Nanobody design against an Actinomycetes S4 domain protein

The target was an RNA-binding S4 domain-containing protein from Actinomycetes, possibly a single domain of a longer chain. The site studied took in an acidic strand near the N-terminus, a nearby loop and helix, and the C-terminal tail. Everything said here about binding comes from computed structures and outcomes, not from measurement.

Target sequence: MTGRCAAAGQDGPVDEIAVDERGIRLGQLLKVWGAVDTGGEVKALLEAGEVQVNGRPARGRGAQLRVGDVVAHGGRRVRLVAAPG

Starting nanobody sequence: QVQLVESGGGLVQAGGSLRLSCAASGRTSSTNAMGWFRQAPGKEREIVGAILWSDGTTYYADSVRGRVTISRDYAQNTVYLQMNSLKPEDTAVYYCAAGRVYRTGGGSYILLLNYWGQGTQVTVSS

Here is the predicted structure of the unmutated complex.
């Protein structure tokens, strides 16, 4: 443990996206989340390897996401949670 | 820039009631939904419910359904969480969040909540 230390075990805010049973595909999530402005930018972002899903490089914009998944880009994370019904 | 300030938290005995408030400023048309989340010690943050600004439609998590009511005061840009029949397991930090609903047809929706307040502590004693 070195440098500036955040309190151990403290959970900070992480963006949340609530989805129902239909879920969301990665490309739509990136647009909704604001990682890209247009759908054309999704392909370039994914090819750059800067998007992770559950800690692994994303495979493509059509990847189906589900509750519990975490998407990371640009030092930010969003967690998929169940939409209230 | 959307700013959210929660208030109304505190200590309450089991079976009691509490009303939380969330004052929002800087809202734009792109911020059409508000939500309440909570995080108990050692647990992940979970949604409590949400409300749409336009028509006041509300959504609630199953864990709190029937015990909470979300309402809004459109003129004051304020959202409320009324909690009744409180239990010790309701002890948590409660966060107000703001964001956008996207309707996807067939009754489905996506809710992005990306503006967050500082949180207000609710402690329910036995």
């Amino acid at each position: 443990m070195t440098g500036r230390c955040a309190a151990a075990g403290q959970d900070g805010p992480v963006d949340e996206i609530a989805v129902d049973e239909r879920g969301i595909r990665l490309g739509q999530l990136l647009k909704v989340w604001g990682a890209v402005d247009t759908g054309g930018e999704v392909k370039a972002l994914l090819e750059a390897g800067e998007v992770q899903v559950n800690g692994r490089p994303a495979r493509g914009r059509g990847a189906q996401l589900r509750v519990g998944d975490v998407v990371a880009h640009g030092g930010r994370r969003v967690r998929l949670v169940a939409a209230p019904g | 820039q959307v700013q959210l300030v929660e208030s109304g938290g505190g200590l309450v005995q089991a079976g009691g009631s509490l009303r939380l408030s969330c004052a929002a400023s800087g809202r734009t048309s792109s911020t059409n939904a508000m939500g309440w989340f909570r995080q108990a010690p050692g647990k992940e943050r979970e949604i409590v419910g949400a409300i749409l600004w336009s028509d006041g439609t509300t959504y609630y998590a199953d864990s709190v359904r029937g015990r909470v009511t979300i309402s809004r005061d459109y003129a004051q840009n304020t959202v409320y969480l009324q909690m009744n029949s409180l239990k010790p397991e309701d002890t948590a930090v409660y966060y107000c969040a703001a964001g956008r609903v996207y309707r996807t047809g067939g009754g489905s929706y996506i809710l992005l909540l990306n503006y967050w307040g500082q949180g207000t502590q609710v402690t329910v004693s036995s």

Residues are numbered sequentially along each chain, not by an antibody scheme. In the starting model, the binder's CDR3 ran along the target's strand, with backbone hydrogen bonds from binder Leu111 to target Ala18 and from binder Leu113 to target Glu16. In the binder's framework, Glu44 and Arg45 formed salt bridges with target Arg79 and Glu16, respectively. A script chose the mutations, applying each step to the current lead, initially the starting nanobody.

The first step, Y59S/Y102T, scored below the starting design. Binder Tyr59 in CDR2 had rested against target Pro84, and Tyr102 in CDR3 against target Val32. With both rings replaced by small hydroxyl-bearing side chains, the complex could not be modelled reliably. Lost nonpolar surface may have contributed, although the two mutations were not separated.

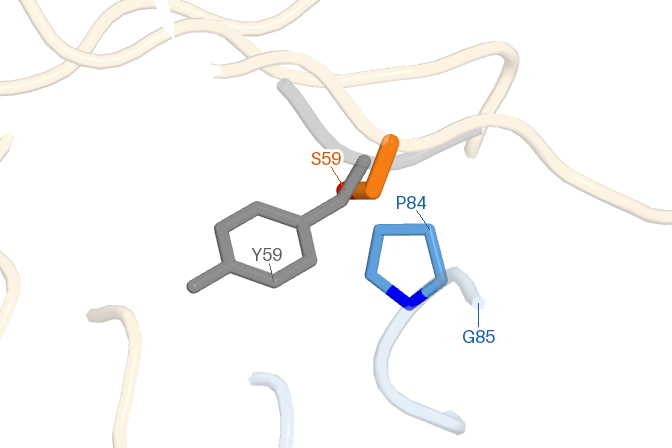
Y59S beside target Pro84 and Gly85, with the old side chain in gray, the new one in orange and target residues in blue. Only one of the repeated predictions is pictured each time, with dashes for its possible hydrogen bonds; the discussion ignores those that don't recur across predictions.

N32S/Y109P was computed to be favorable and became the current lead. Binder position 32, in CDR1, had no consistent contact with the target before or after. In CDR3, Tyr109 had lain against target Ala83 and hydrogen-bonded to the backbone of Pro84, whereas proline only grazed Ala18 and Ala83. The nanobody shifted, losing the hydrogen bond from its Ser108 to target Asp20 and gaining a backbone bond between its Tyr60 and target Gly85. Proline may have stiffened the loop in a useful shape, but neither mutation was tested alone.

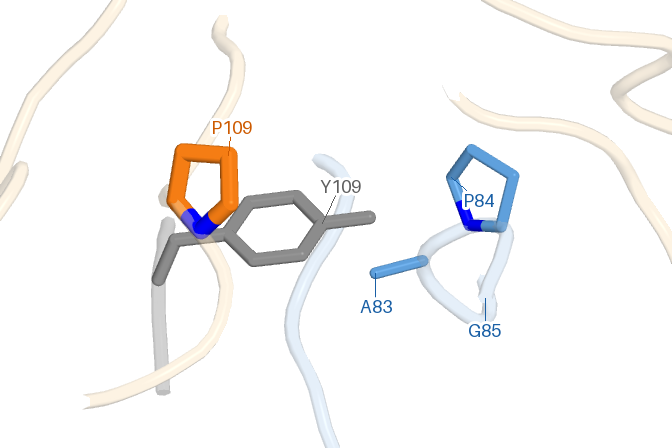
Y109P with target Ala83, Pro84 and Gly85.

I110R scored far below the current lead. Binder Ile110 in CDR3 had made a hydrophobic contact with target Ile17, and the arginine variant had no dependable binding mode. A long, charged side chain probably suited this nonpolar spot poorly, despite the acidic residues nearby.

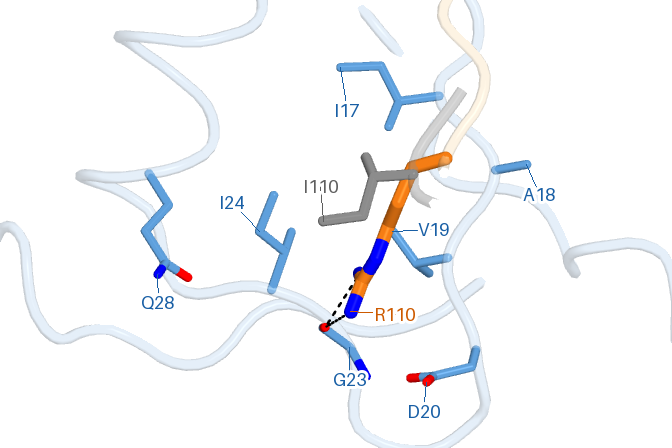
I110R among target residues including Ile17, Val19, Asp20 and Ile24.

The pair Y59F/Y102G was computed to be strongly unfavorable, and no trustworthy arrangement of the two proteins emerged. Phenylalanine preserved the ring that had met target Pro84, while glycine removed the side chain that had covered target Val32 and made CDR3 more flexible. The glycine was the more drastic change, but either mutation could have been responsible.

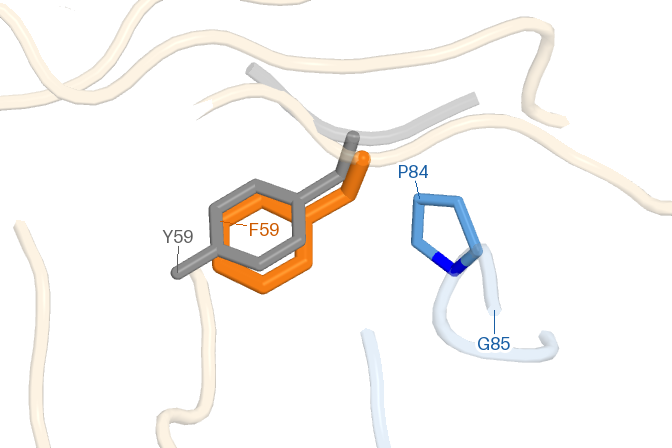
Y59F next to target Pro84 and Gly85.

With R100L/Y102R, the design scored far below the current lead. Both positions lay in CDR3 near target Val32, which binder Arg100 had brushed and Tyr102 had contacted more fully. The mutations in effect moved a positive charge to the position closer to that nonpolar residue, a plausible mismatch. The placement of the nanobody became uncertain, so no new contacts could be assigned.

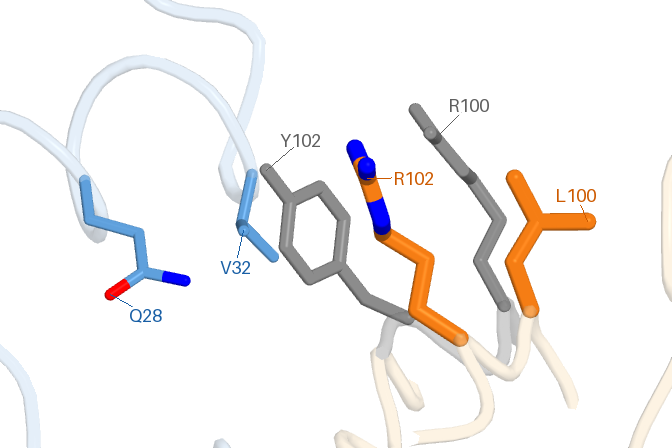
R100L/Y102R laid onto the earlier design's pose, with target Gln28 and Val32.

L111W scored below the current lead. Like the leucine it replaced, binder Trp111 lay against target Ala18 and kept the backbone hydrogen bond to it, and binder Ile110 even gained a contact with target Val19. These contacts did not explain the decline, though the bulky indole may have been awkward beside the paired strands.

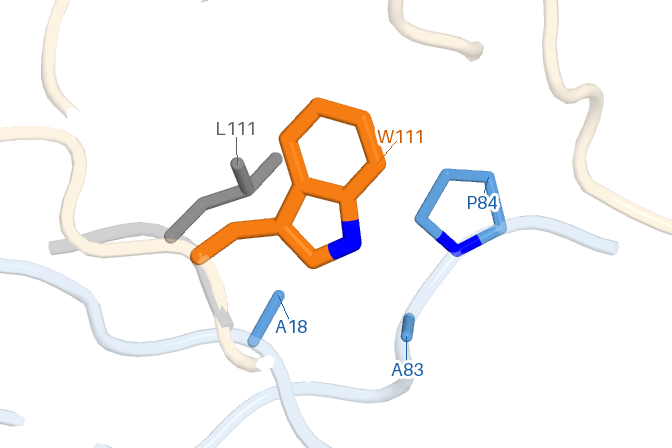
L111W near target Ala18, Ala83 and Pro84.

On its own, R100I was computed to be strongly unfavorable. Binder Arg100 had made only a marginal contact with target Val32, yet with isoleucine the model no longer settled on a convincing complex. So light a contact could hardly account for this, and the arginine may instead have supported the conformation of CDR3.

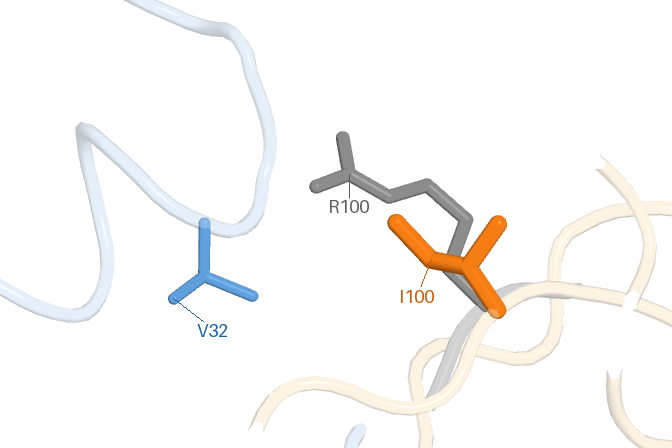
R100I beside target Val32.

G107P/L111A was computed to be unfavorable, leaving the binding mode unresolved. Binder Gly107 in CDR3 had skimmed target Asp20 and Arg22, and proline would have restricted the backbone there. Alanine at binder position 111 could in principle still form the backbone bond to target Ala18, but offered much less surface to cover it. Either effect might have mattered.

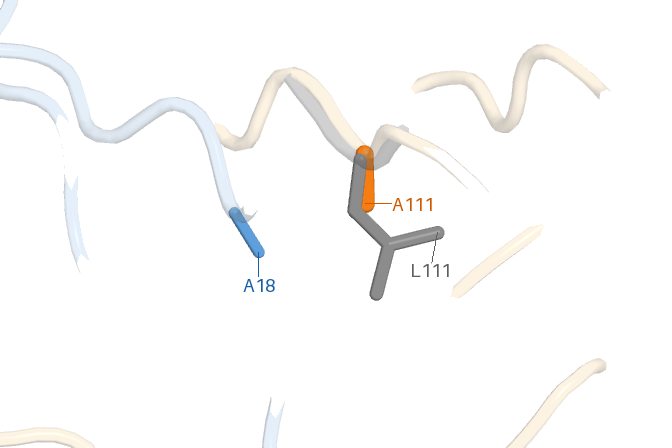
L111A opposite target Ala18.

S108T scored about level with the current lead and was not kept. Binder Ser108 in CDR3 had been at the fringe of target Asp20 and Arg22, while threonine, with its extra methyl group, leaned against target Ala83. That small nonpolar contact brought no clear predicted benefit.

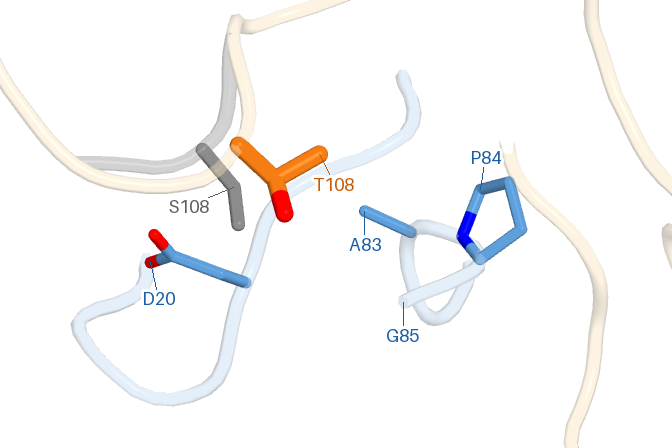
S108T with target Asp20, Ala83, Pro84 and Gly85.

The combination R100Y/L113K scored below the current lead and gave no reliable docked structure. It removed binder Arg100 from the vicinity of target Val32 and put lysine at position 113, whose backbone had paired with target Glu16. A positive charge might seem suited to an acidic strand, but any benefit was not evident. Since replacing Arg100 alone had already been costly, the lysine's own effect remained unclear.

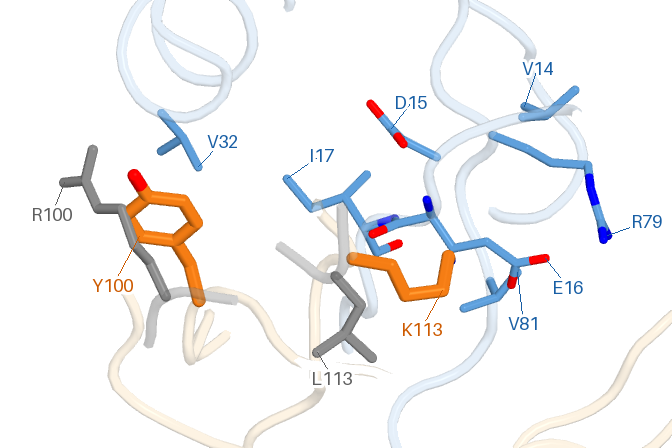
R100Y/L113K laid onto the earlier design's pose, with target residues including Asp15, Glu16, Ile17 and Val32.

Y59N/Y102F scored far above the current lead and replaced it. Binder Asn59 retained the contact with target Pro84 and also reached Gly85, while Phe102 sat against target Val32 as tyrosine had. Elsewhere, binder Ile110 gained a contact with target Val19, and framework Trp116 formed a hydrogen bond to target Asp15. A compact amide may have fitted the target's tail better, and a ring without a hydroxyl may have suited the valine, but the gain belonged to the pair.

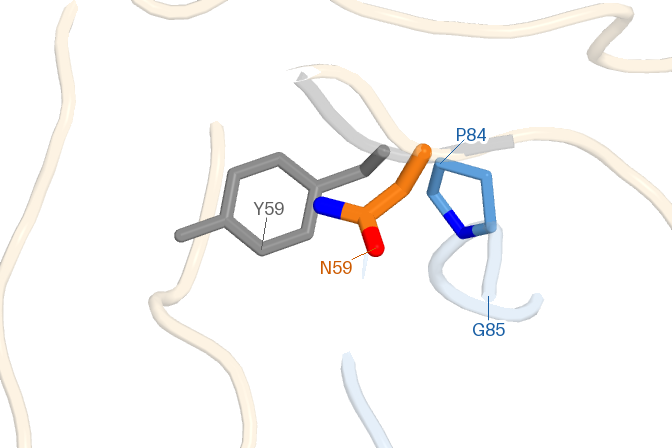
Y59N beside target Pro84 and Gly85.

F102W was computed to be unfavorable. The binder's tryptophan met target Val32 just as phenylalanine had, with no additional partner for its larger ring. The contacts gave no clear reason for the drop, beyond suggesting that extra bulk was of no use there.

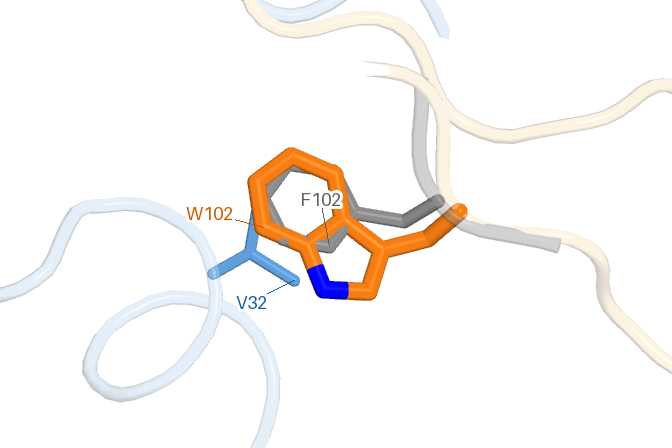
F102W against target Val32.

For A50G/L111N, the design scored far below the current lead, and its position on the target could not be established. Binder Ala50 in CDR2 had only just reached target Pro84, and glycine removed that methyl group. Asparagine replaced the nonpolar side chain that had covered target Ala18 with a short polar one. This may have weakened the predicted strand pairing, though the glycine could also have contributed.

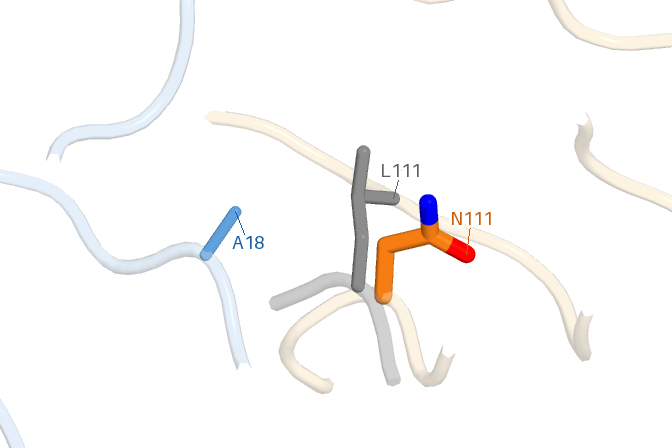
L111N laid onto the earlier design's pose, with target Ala18.

L113F was computed to be favorable and was carried forward. Binder Phe113 kept the backbone hydrogen bond to target Glu16 without gaining a contact of its own. Around it, binder Trp116 settled against target Asp15, while Leu111 lost its side-chain contact with target Ala18. The benefit therefore seemed indirect, perhaps arising from how the ring seated the end of CDR3.

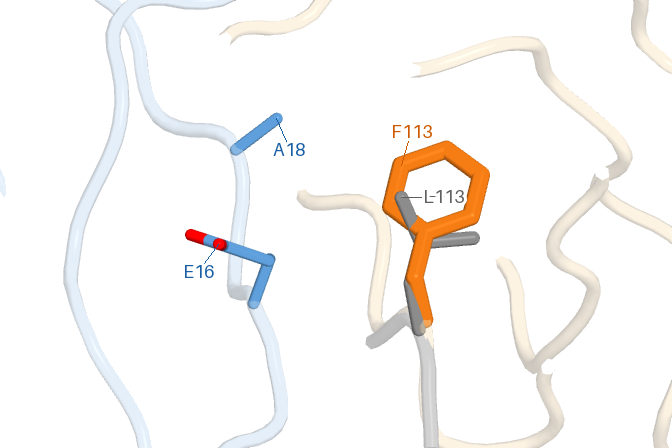
L113F with target Glu16 and Ala18.

G107M/F113D scored far below the current lead, with no credible complex predicted. Methionine added bulk where binder Gly107 had passed close to target Asp20 and Arg22. Aspartate put a negative charge on the binder residue that had paired with target Glu16, next to Asp15. Charge repulsion and a distorted loop were both plausible causes.

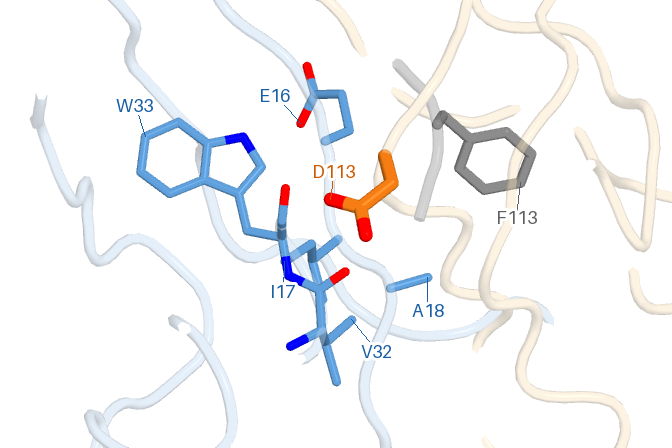
F113D laid onto the earlier design's pose, with target Glu16, Ile17, Ala18, Val32 and Trp33.

F102N/L111M was computed to be roughly neutral, so the current lead stayed. Binder Asn102 still touched target Val32 and added a hydrogen bond to Gln28. Binder Met111 kept the backbone bond to target Ala18 and made side-chain contacts with Ala18 and Pro84. The binder's Arg100 and Leu112 also closed in on target Val32, and Ile110 took over the contact with target Ile17 from Leu112. In this combination at least, position 102 did not need an aromatic ring.

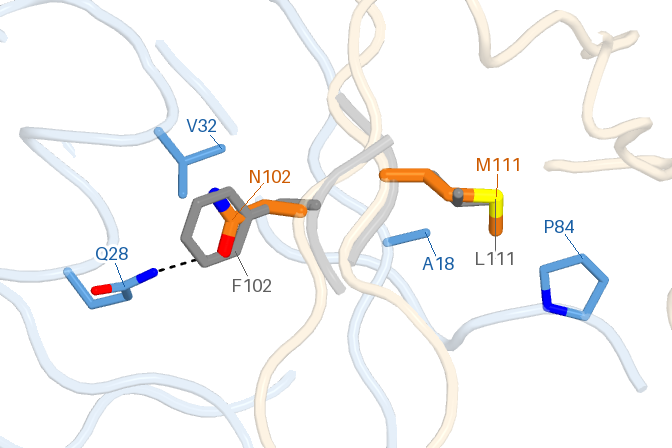
F102N/L111M with target Ala18, Gln28, Val32 and Pro84.

The best design overall carried N32S/Y59N/Y102F/Y109P/L113F. It scored far above the starting nanobody, and its interface was predicted with confidence.

Final nanobody sequence: QVQLVESGGGLVQAGGSLRLSCAASGRTSSTSAMGWFRQAPGKEREIVGAILWSDGTTNYADSVRGRVTISRDYAQNTVYLQMNSLKPEDTAVYYCAAGRVFRTGGGSPILLFNYWGQGTQVTVSS

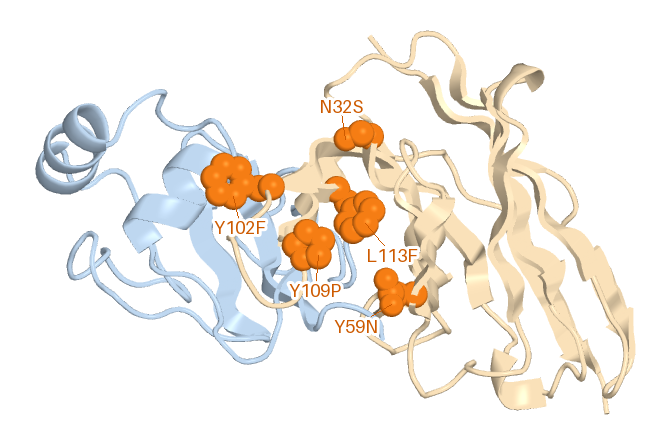
The whole final complex, with the target in pale blue, the binder in pale orange and side chains that differ from the start as orange spheres.

Taken together, the predictions favored a CDR3 that paired with the target's strand, binder position 111 bonding to Ala18 and position 113 to Glu16. Leucine or, in one combination, methionine served at 111, and phenylalanine was preferred to leucine at 113. Hydrophobic side chains alongside them filled the nonpolar patch, with binder Ile110 on target Val19 and Ile24, and Leu112 on Ile17 and Trp33. Binder Phe102 covered target Val32, although asparagine was a possible alternative.

At the target's tail, the favored design placed binder Ile47 and Asn59 against Pro84 and bonded the backbone of Tyr60 to Gly85, with proline at binder position 109. Polar contacts bordered the interface: binder Glu44 with target Arg79, Arg45 with Glu16, Trp116 with Asp15, Thr104 and Gly106 with Arg22, and Ser108 with Asp20. Most of these were never varied, so their individual importance was unknown.

The predictions argued against arginine at binder position 110 and tryptophan at 102 or 111, and for keeping Arg100, since every variant without it fared worse. Evidence from paired mutations alone also cautioned against replacing Gly107, putting a charge at 113, using alanine or asparagine at 111, or using glycine, threonine or arginine at 102.